# Shaping a nanobody against a MoaD/ThiS family protein

The target surface at issue here spans a strand, the loop that leads into it and a neighbouring helical stretch. It belongs to a MoaD/ThiS family protein from Pseudomonadota, and the binder is a 122-residue nanobody.

Target sequence: MAHIELPSQLSSLVPAQTCFEITASNLKEVFEQIDEIAPMVRSQIFDSTGAIRQFVGLFLDEHQIHEIGHGMQPVRENSRVVIMMAVAGG

Starting nanobody: QVQLQESGGGLVQAGGSLRLSCAASGNSISNYGAGWYRQAPGKEREFVASIGRRGALSYADSVKGRFTISRDNAKNTVYLQMNSLKPEDTAVYYCAVTRRRDLGRESAYDYWGQGTQVTVSS

A model of the two together, with the target as the first chain:
């Protein structure tokens, strides 16, 4: 299963932890599965146009994804998706 | 229209294991997300684990690596395998299901079981 890590800044939007495991073949499916667990997380990562928000980093297997597009980036068994948020002013 | 019945609770020594079952009746739960919650005496009910209809897994930090949620849609049943049990795991364990998203939010769950007691002695 792919491993998902959310930043601690989003802890109030997730059940009891910022890490979980999902089955997905691409990033589109990753975020669809995140929607099932914690639907408010998507709007913290993407703006209304679908672009990654300022101060948000999205990483797939240690490579930064600068634009998600249609979310067709491949996700493999044991892939690691990490979302980071920079602290403004700090 | 969904009825849930937990089983498999009991008394166990610290370090031991238990497997909880949650049998659903009335309707198939294959299109439901499922979760386990627990309530210790004098505490609020807290999230333990959830499993999405497509198998997404989430665990509370306090149980990660020790507990495993699973489901068998053919048997209409949800399970919680609890290993390396600690006295702080002592609680009444409840299973719940929902068709809604937000599986970690207690208020999203539509149907609840009556609970099964787990007691972990030192």
């Amino acid at each position: 299963m792919a491993h998902i890590e959310l930043p601690s800044q989003l802890s109030s939007l997730v059940p009891a932890q910022t890490c979980f495991e999902i089955t997905a073949s691409n990033l589109k499916e990753v975020f669809e599965q995140i929607d099932e667990i914690a639907p408010m997380v998507r709007s913290q990562i993407f703006d209304s146009t679908g672009a990654i928000r300022q101060f948000v980093g999205l990483f797939l297997d240690e490579h930064q994804i600068h634009e998600i597009g249609h979310g067709m980036q491949p996700v493999r068994e044991n892939s690691r998706v990490v979302i980071m948020m920079a602290v403004a002013g700090g | 229209q969904v009825q849930l019945q937990e089983s498999g609770g009991g008394l166990v020594q610290a370090g031991g294991s238990l497997r909880l079952s949650c049998a659903a009746s009335g309707n198939s739960i294959s299109n439901y997300g499922a979760g386990w919650y627990r309530q210790a005496p004098g505490k609020e009910r807290e999230f333990v684990a959830s499993i999405g209809r497509r198998g997404a897994l989430s665990y509370a930090d306090s149980v990660k690596g020790r507990f495993t949620i699973s489901r068998d849609n053919a048997k209409n049943t949800v399970y919680l395998q609890m290993n390396s049990l600690k006295p702080e795991d002592t609680a009444v364990y409840y299973c719940a299901v929902t068709r809604r998203r937000d599986l970690g939010r207690e208020s999203a769950y539509d149907y609840w079981g009556q609970g099964t007691q787990v007691t972990v002695s030192s």

All structures and binding changes described here are computational predictions, not observations. Each round makes one or more swaps in the reference, meaning the best design so far. Residues are numbered sequentially along each chain, not by an antibody scheme.

## The CDR2 and CDR3 loops

Does S58N, in CDR2, reduce the binder's affinity for the target? Yes, predicted affinity falls. Asparagine offers a larger polar group than serine, but neither this variant nor the starting design can be placed reliably on the target, so contacts cannot explain the drop.

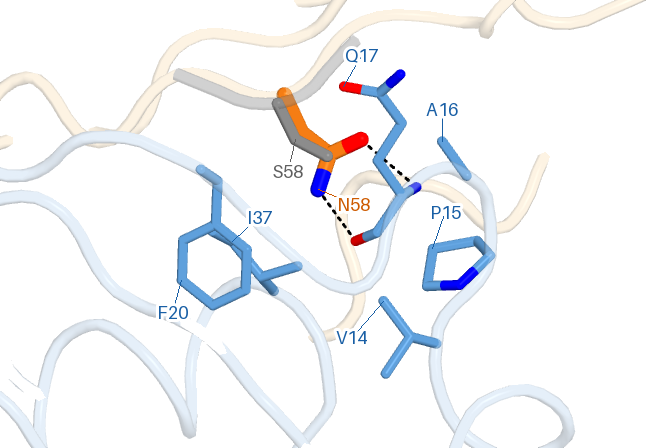
S58N near target Pro15, Gln17, Phe20 and Ile37, with the old side chain gray, the new one orange and target residues blue. Throughout, dashed lines are the polar contacts of just the one model drawn; the text counts only contacts that most of the models share.

Is it fair to say that R53Y/R101Y outperforms the reference in binding? No, it is predicted to underperform. An arginine in CDR2 and another in CDR3 each give up a positive charge for an aromatic ring. The binding orientation stays uncertain, and neither swap can be singled out.

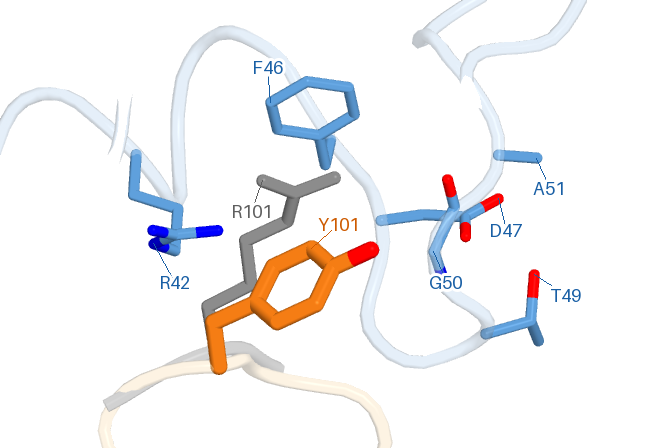
R101Y near target Arg42, Phe46 and Asp47, with the old binder laid onto the new pose.

Could Y59L/L103V weaken the interaction? Yes, the model suggests it does. Both side chains shrink, one in CDR2 and one in CDR3, but there is still no dependable complex in which to trace the effect.

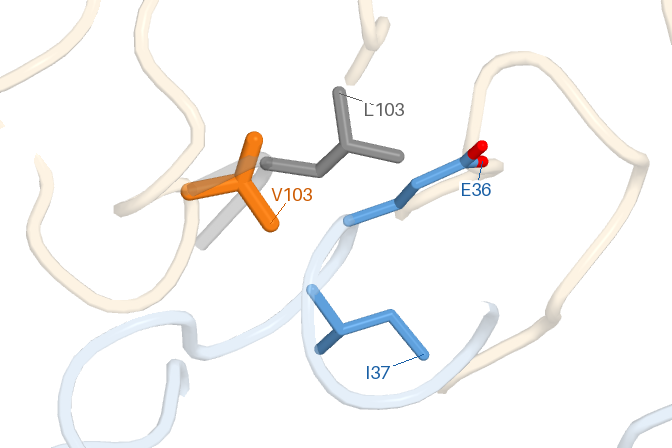
L103V beside target Glu36 and Ile37.

Is R54Y/L103A a gain, a loss or a wash? A predicted loss. CDR2 gives up a charge and CDR3 most of a hydrophobic side chain, while the binder's placement remains unresolved. The starting design is still the reference.

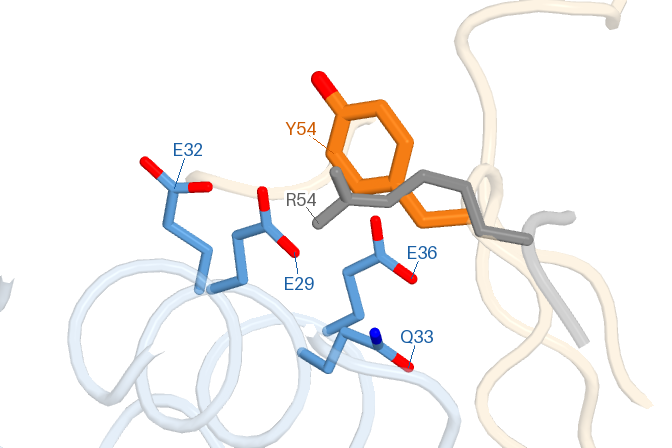
R54Y near target Glu29, Glu32, Gln33 and Glu36.

Is binding preserved in S58A/Y59H? In the prediction it is preserved and greatly improved, and this variant becomes the reference. The binder now settles into a credible pose. Its Ala58 rests against target Gln17 and Phe20, while its His59 grazes target Ala16 and Gln17. Removing the serine hydroxyl may suit a site beside an aromatic ring, but the two CDR2 swaps arrive together and the gain belongs to the pair.

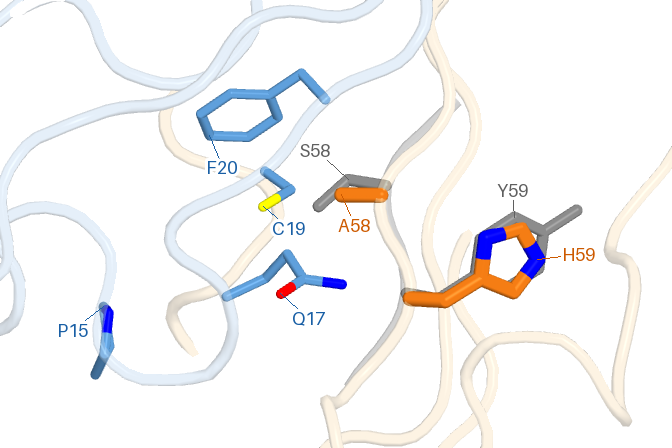
S58A/Y59H with target Pro15, Gln17, Cys19 and Phe20.

Does R54Y/D102L reduce affinity? Yes, computed affinity drops sharply. In the reference, binder Arg54 lies against target Gln33 and forms a salt bridge with target Glu36, while binder Asp102 in CDR3 meets target Pro39. The variant no longer has a reliable pose. Tyrosine cannot replace that charge pairing, which is a plausible cause, though the leucine may also contribute.

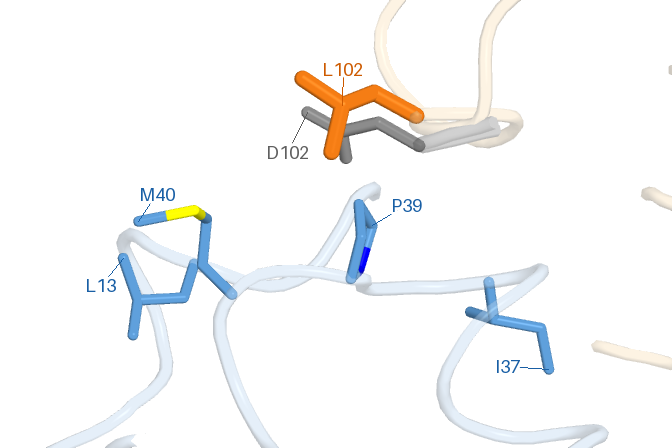
D102L with target Leu13, Ile37, Pro39 and Met40.

## The target's strand and adjoining loop

Does L57P, in CDR2, outperform the reference? No, its predicted binding is weaker. Binder Leu57 contacts target Met1 and makes a backbone hydrogen bond with target Glu21. Proline, which has no backbone NH, loses that bond and sits against target Phe20 instead. The pose shifts: binder Arg54 reaches target Thr23 and Glu29, while binder Ala58 leaves target Gln17 and Phe20. The backbone pairing probably helps keep CDR2 aligned with the strand.

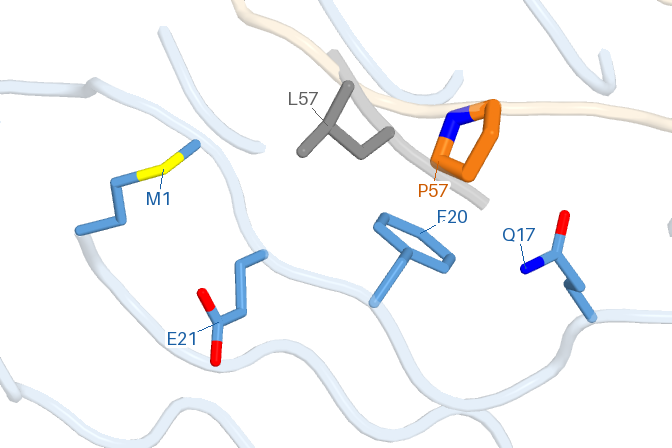
L57P with target Met1, Gln17, Phe20 and Glu21.

Could G104L, in CDR3, give the binder a tighter hold? Yes, a tighter hold is predicted, and the swap is carried forward. Glycine only brushes target Pro15, whereas leucine nestles among target Val14, Pro15, Thr18, Phe20 and Ile37. It appears to cover a largely hydrophobic patch that glycine leaves unfilled. Elsewhere, binder His59 gains a backbone hydrogen bond with target Cys19, and contact with target Gln17 passes from binder Ala58 to binder Asp61.

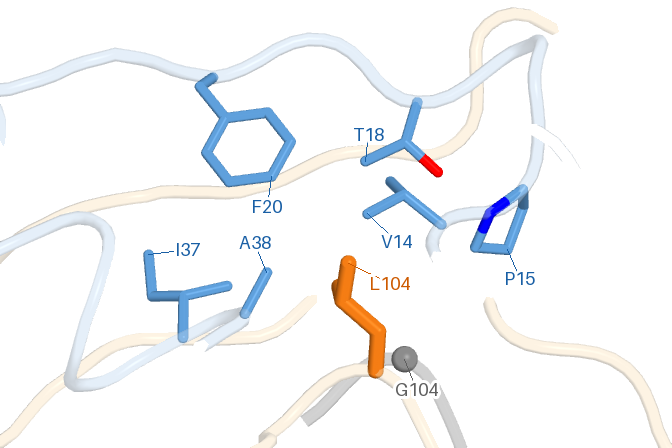
G104L among target Val14, Pro15, Thr18, Phe20, Ile37 and Ala38.

## The target's helix and the end of its strand

Does R54N/L103F come out as a gain, a loss or a wash? A large loss, by the model's estimate. Binder Arg54 contacts target Gln33 and hydrogen-bonds to the backbone of target Glu32; the shorter asparagine has only a hydrogen bond with that glutamine. Binder Phe103 lies against target Glu36 and Ile37 but lacks leucine's backbone bond to the latter. The bond between binder His59 and target Cys19 also disappears. The bulky ring may displace CDR3, although this round cannot separate the swaps.

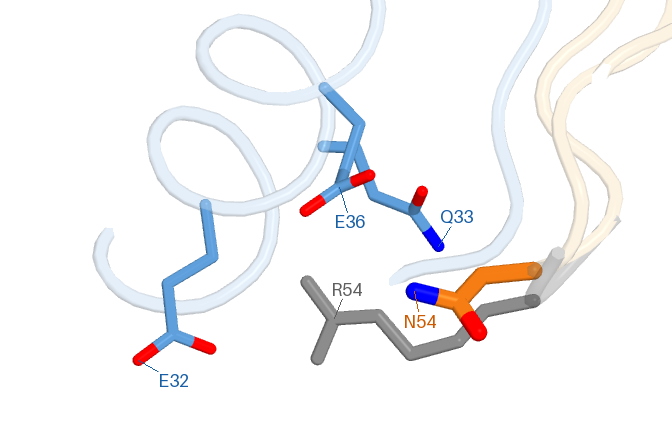
R54N with target Glu32, Gln33 and Glu36.

Is binding preserved with G55I, in CDR2? No, it is predicted to be much reduced. Glycine skims target Met1, while isoleucine leans on target Thr23, and neighbouring binder Arg54 loses its contact with target Gln33. Glycine allows backbone shapes that a branched residue resists, so strain in the loop may outweigh the added contact.

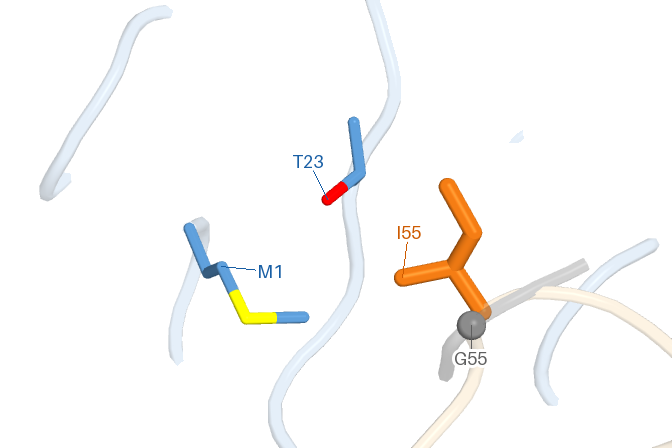
G55I with target Met1 and Thr23.

Could R101S/R105K, both in CDR3, tighten the hold? No, the modelled hold stays similar, and the reference is unchanged. Binder Ser101 meets target Glu36 and Pro39 as the arginine does. Binder position 105 trades a faint contact with target Leu13 for an equally faint one with target Met40. Neither arginine side chain seems essential here.

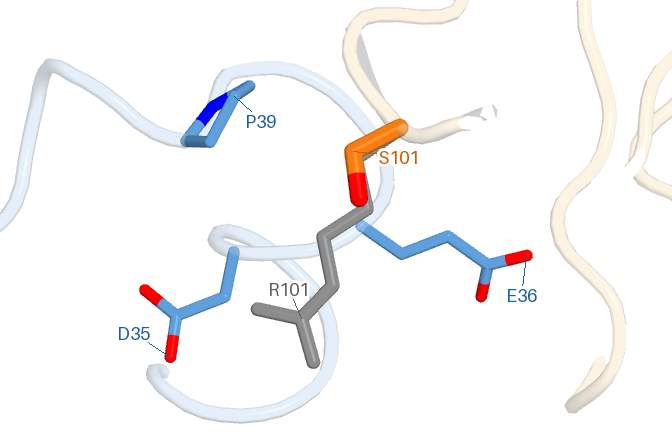
R101S with target Asp35, Glu36 and Pro39.

Does G52S/R100K reduce affinity? No, predicted affinity rises, and both swaps join the reference. Their own contacts do not explain why: binder position 52 in CDR2 only grazes target Glu36 before and after, and position 100 in CDR3 makes no lasting contact. Elsewhere, backbone hydrogen bonds form between binder Asp61 and target Ala16 and between binder Arg101 and target Ile37. Binder Leu104 also reaches target Ala38, while CDR2 loses contacts with target Gln33. The pair may act indirectly, by adjusting how the loops sit.

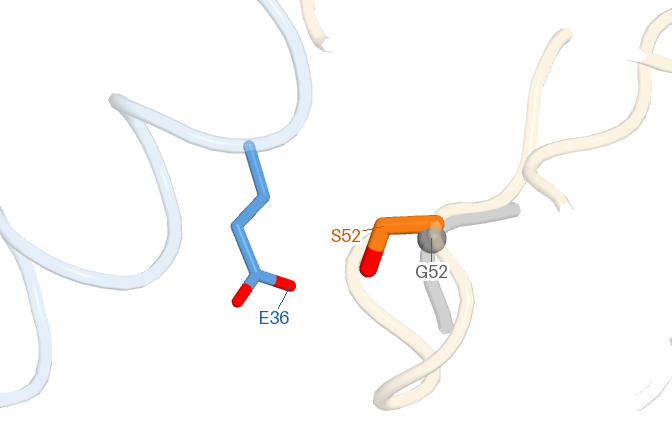
G52S beside target Glu36.

## Around target Ile37 and Pro39

Can L103V alone be said to outperform the reference? No, it is predicted to bind far less well. Valine keeps both the backbone hydrogen bond and the packing with target Ile37, so the local contacts offer little explanation. Farther away, binder Arg54 loses its salt bridge with target Glu36, and binder Ala58 parts from target Ile37. Leucine's particular length and shape may help seat the rest of the interface.

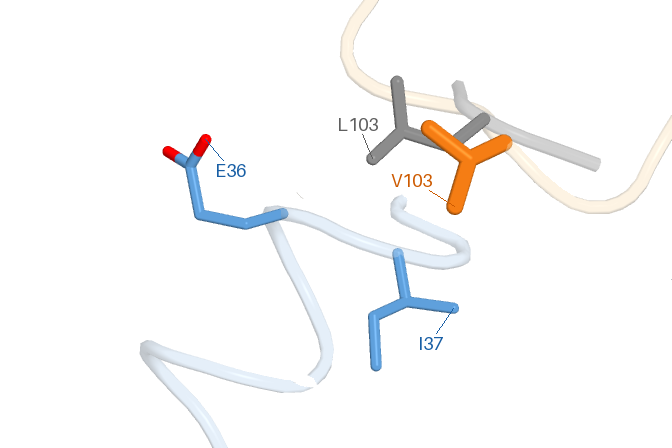
L103V with target Glu36 and Ile37.

Could D102H/L103A weaken the interaction? Yes, it is expected to weaken it greatly. Binder His102 still meets target Pro39. Binder Ala103 retains the backbone bond with target Ile37 but no longer packs against it, and binder Ala58 loses that residue too. Lost hydrophobic contact is a reasonable inference given the valine result, though the histidine's share is unknown.

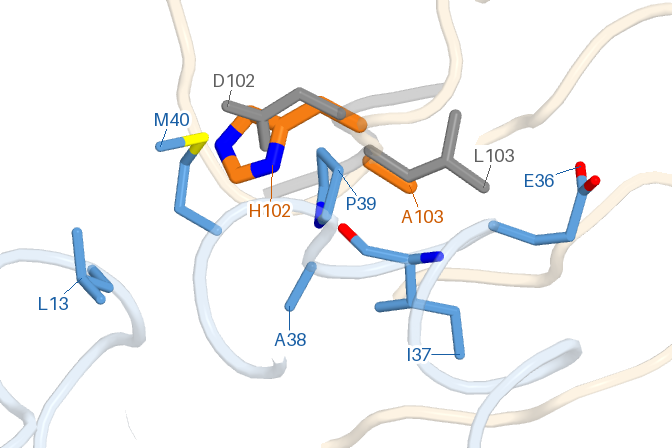
D102H/L103A with target Glu36, Ile37, Pro39 and Met40.

What about S50D/S52G in CDR2: gain, loss or wash? A heavy predicted loss. In the reference, binder Ser50 lightly contacts target Ile37, as binder Ser52 does target Glu36. The variant cannot be placed with confidence. Aspartate may be unwelcome near a hydrophobic side chain and an acidic helix, but this round also undoes the earlier swap at binder position 52.

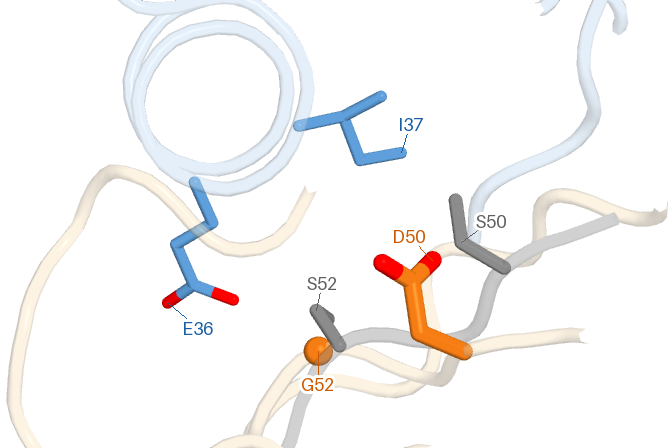
S50D/S52G with target Glu36 and Ile37.

Does L57V/D102Y preserve binding? No, computed binding falls steeply. Binder Val57 keeps the backbone bond with target Glu21 but loses leucine's packing against target Met1 and Glu21. Binder Tyr102 reaches beyond target Pro39 to Ala38 and Met40 and hydrogen-bonds to the backbone of target Leu13. Meanwhile, the backbone bonds from binder Asp61 and Arg101 to target Ala16 and Ile37, respectively, are lost. A side chain can gain contacts while the design as a whole gets worse.

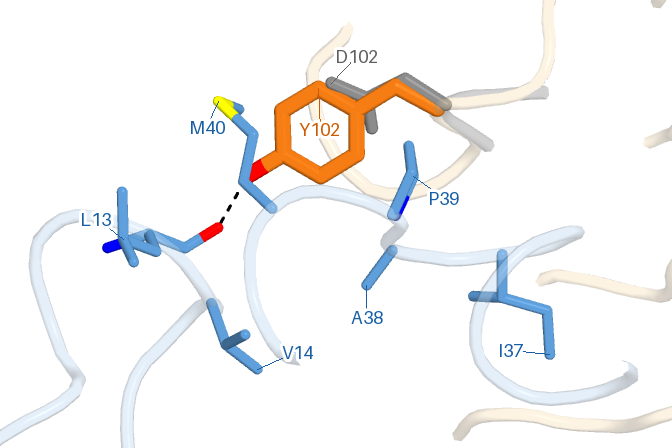
D102Y with target Leu13, Ala38, Pro39 and Met40.

## Near target Glu21 and Glu36

Does R54N/H59R lower affinity? Yes, it decreases in the model. Binder Arg59 replaces histidine's glancing contacts with a salt bridge to target Glu21 and a backbone bond with target Cys19. Binder Asn54, however, gives up the salt bridge to target Glu36 and only skims the helix, and binder Asp102 leaves target Pro39. The new charge pair apparently does not make up for what is lost.

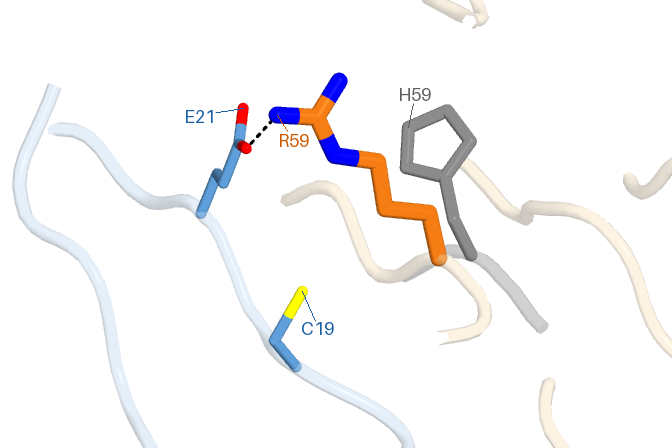
H59R with target Cys19 and Glu21.

Could D102Q/L103E give a tighter hold? No, the predicted hold is far looser. Binder Gln102 stays against target Pro39 and adds a backbone bond with target Glu36. Binder Glu103 loses leucine's packing and backbone bond with target Ile37, and binder Ala58 and Arg101 lose their links to that residue as well. A carboxylate probably suits neither this hydrophobic spot nor the glutamate beside it, although its effect is not isolated.

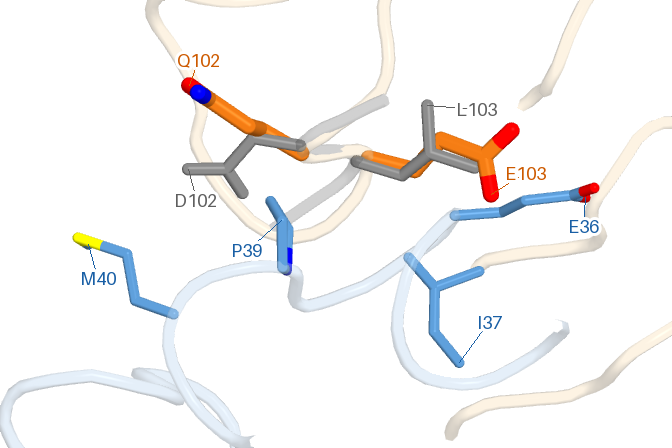
D102Q/L103E with target Glu36, Ile37, Pro39 and Met40.

## The whole interface

The best design overall is G52S/S58A/Y59H/R100K/G104L. It is predicted to bind far better than the starting nanobody, with moderate confidence in the modelled interface.

Final nanobody: QVQLQESGGGLVQAGGSLRLSCAASGNSISNYGAGWYRQAPGKEREFVASISRRGALAHADSVKGRFTISRDNAKNTVYLQMNSLKPEDTAVYYCAVTRKRDLLRESAYDYWGQGTQVTVSS

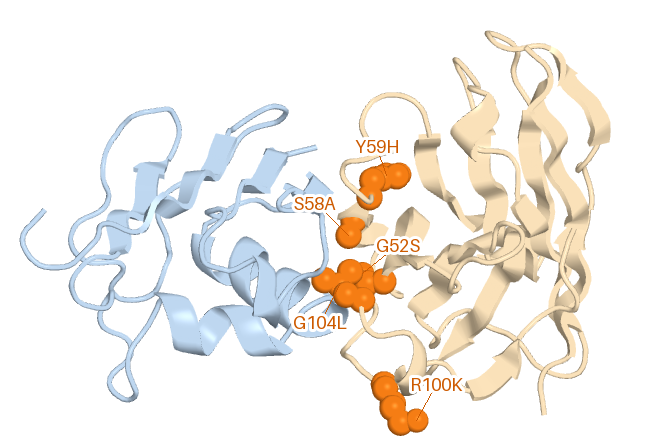
The final complex, with the target pale blue, the binder pale orange and side chains that differ from the start shown as orange spheres.

The predictions favor a hydrophobic centre supplied by CDR3. Binder Leu104 covers target Val14, Pro15, Phe20 and Ala38, and binder Leu103 holds target Ile37 through both packing and a backbone bond. Single swaps support each leucine. In CDR2, the small Ala58 lies against target Phe20 and Ile37, and is favored together with binder His59.

Around that centre, the models favor backbone pairing, from binder Leu57 to target Glu21, binder Asp61 to target Ala16 and binder Arg101 to target Ile37. They also place the positive charges of binder Arg53 and Arg54 against target Glu36. Binder Ser52 and Lys100 help as a pair for unclear reasons, while positions 101 and 105 tolerate serine and lysine together.

On the binder, the predictions argue against proline at 57, isoleucine in place of Gly55, and even a conservative valine in place of Leu103. Acidic residues at 50 or 103 and replacements for Arg53, Arg54 or Asp102 also look unfavorable, though that evidence comes only from paired swaps.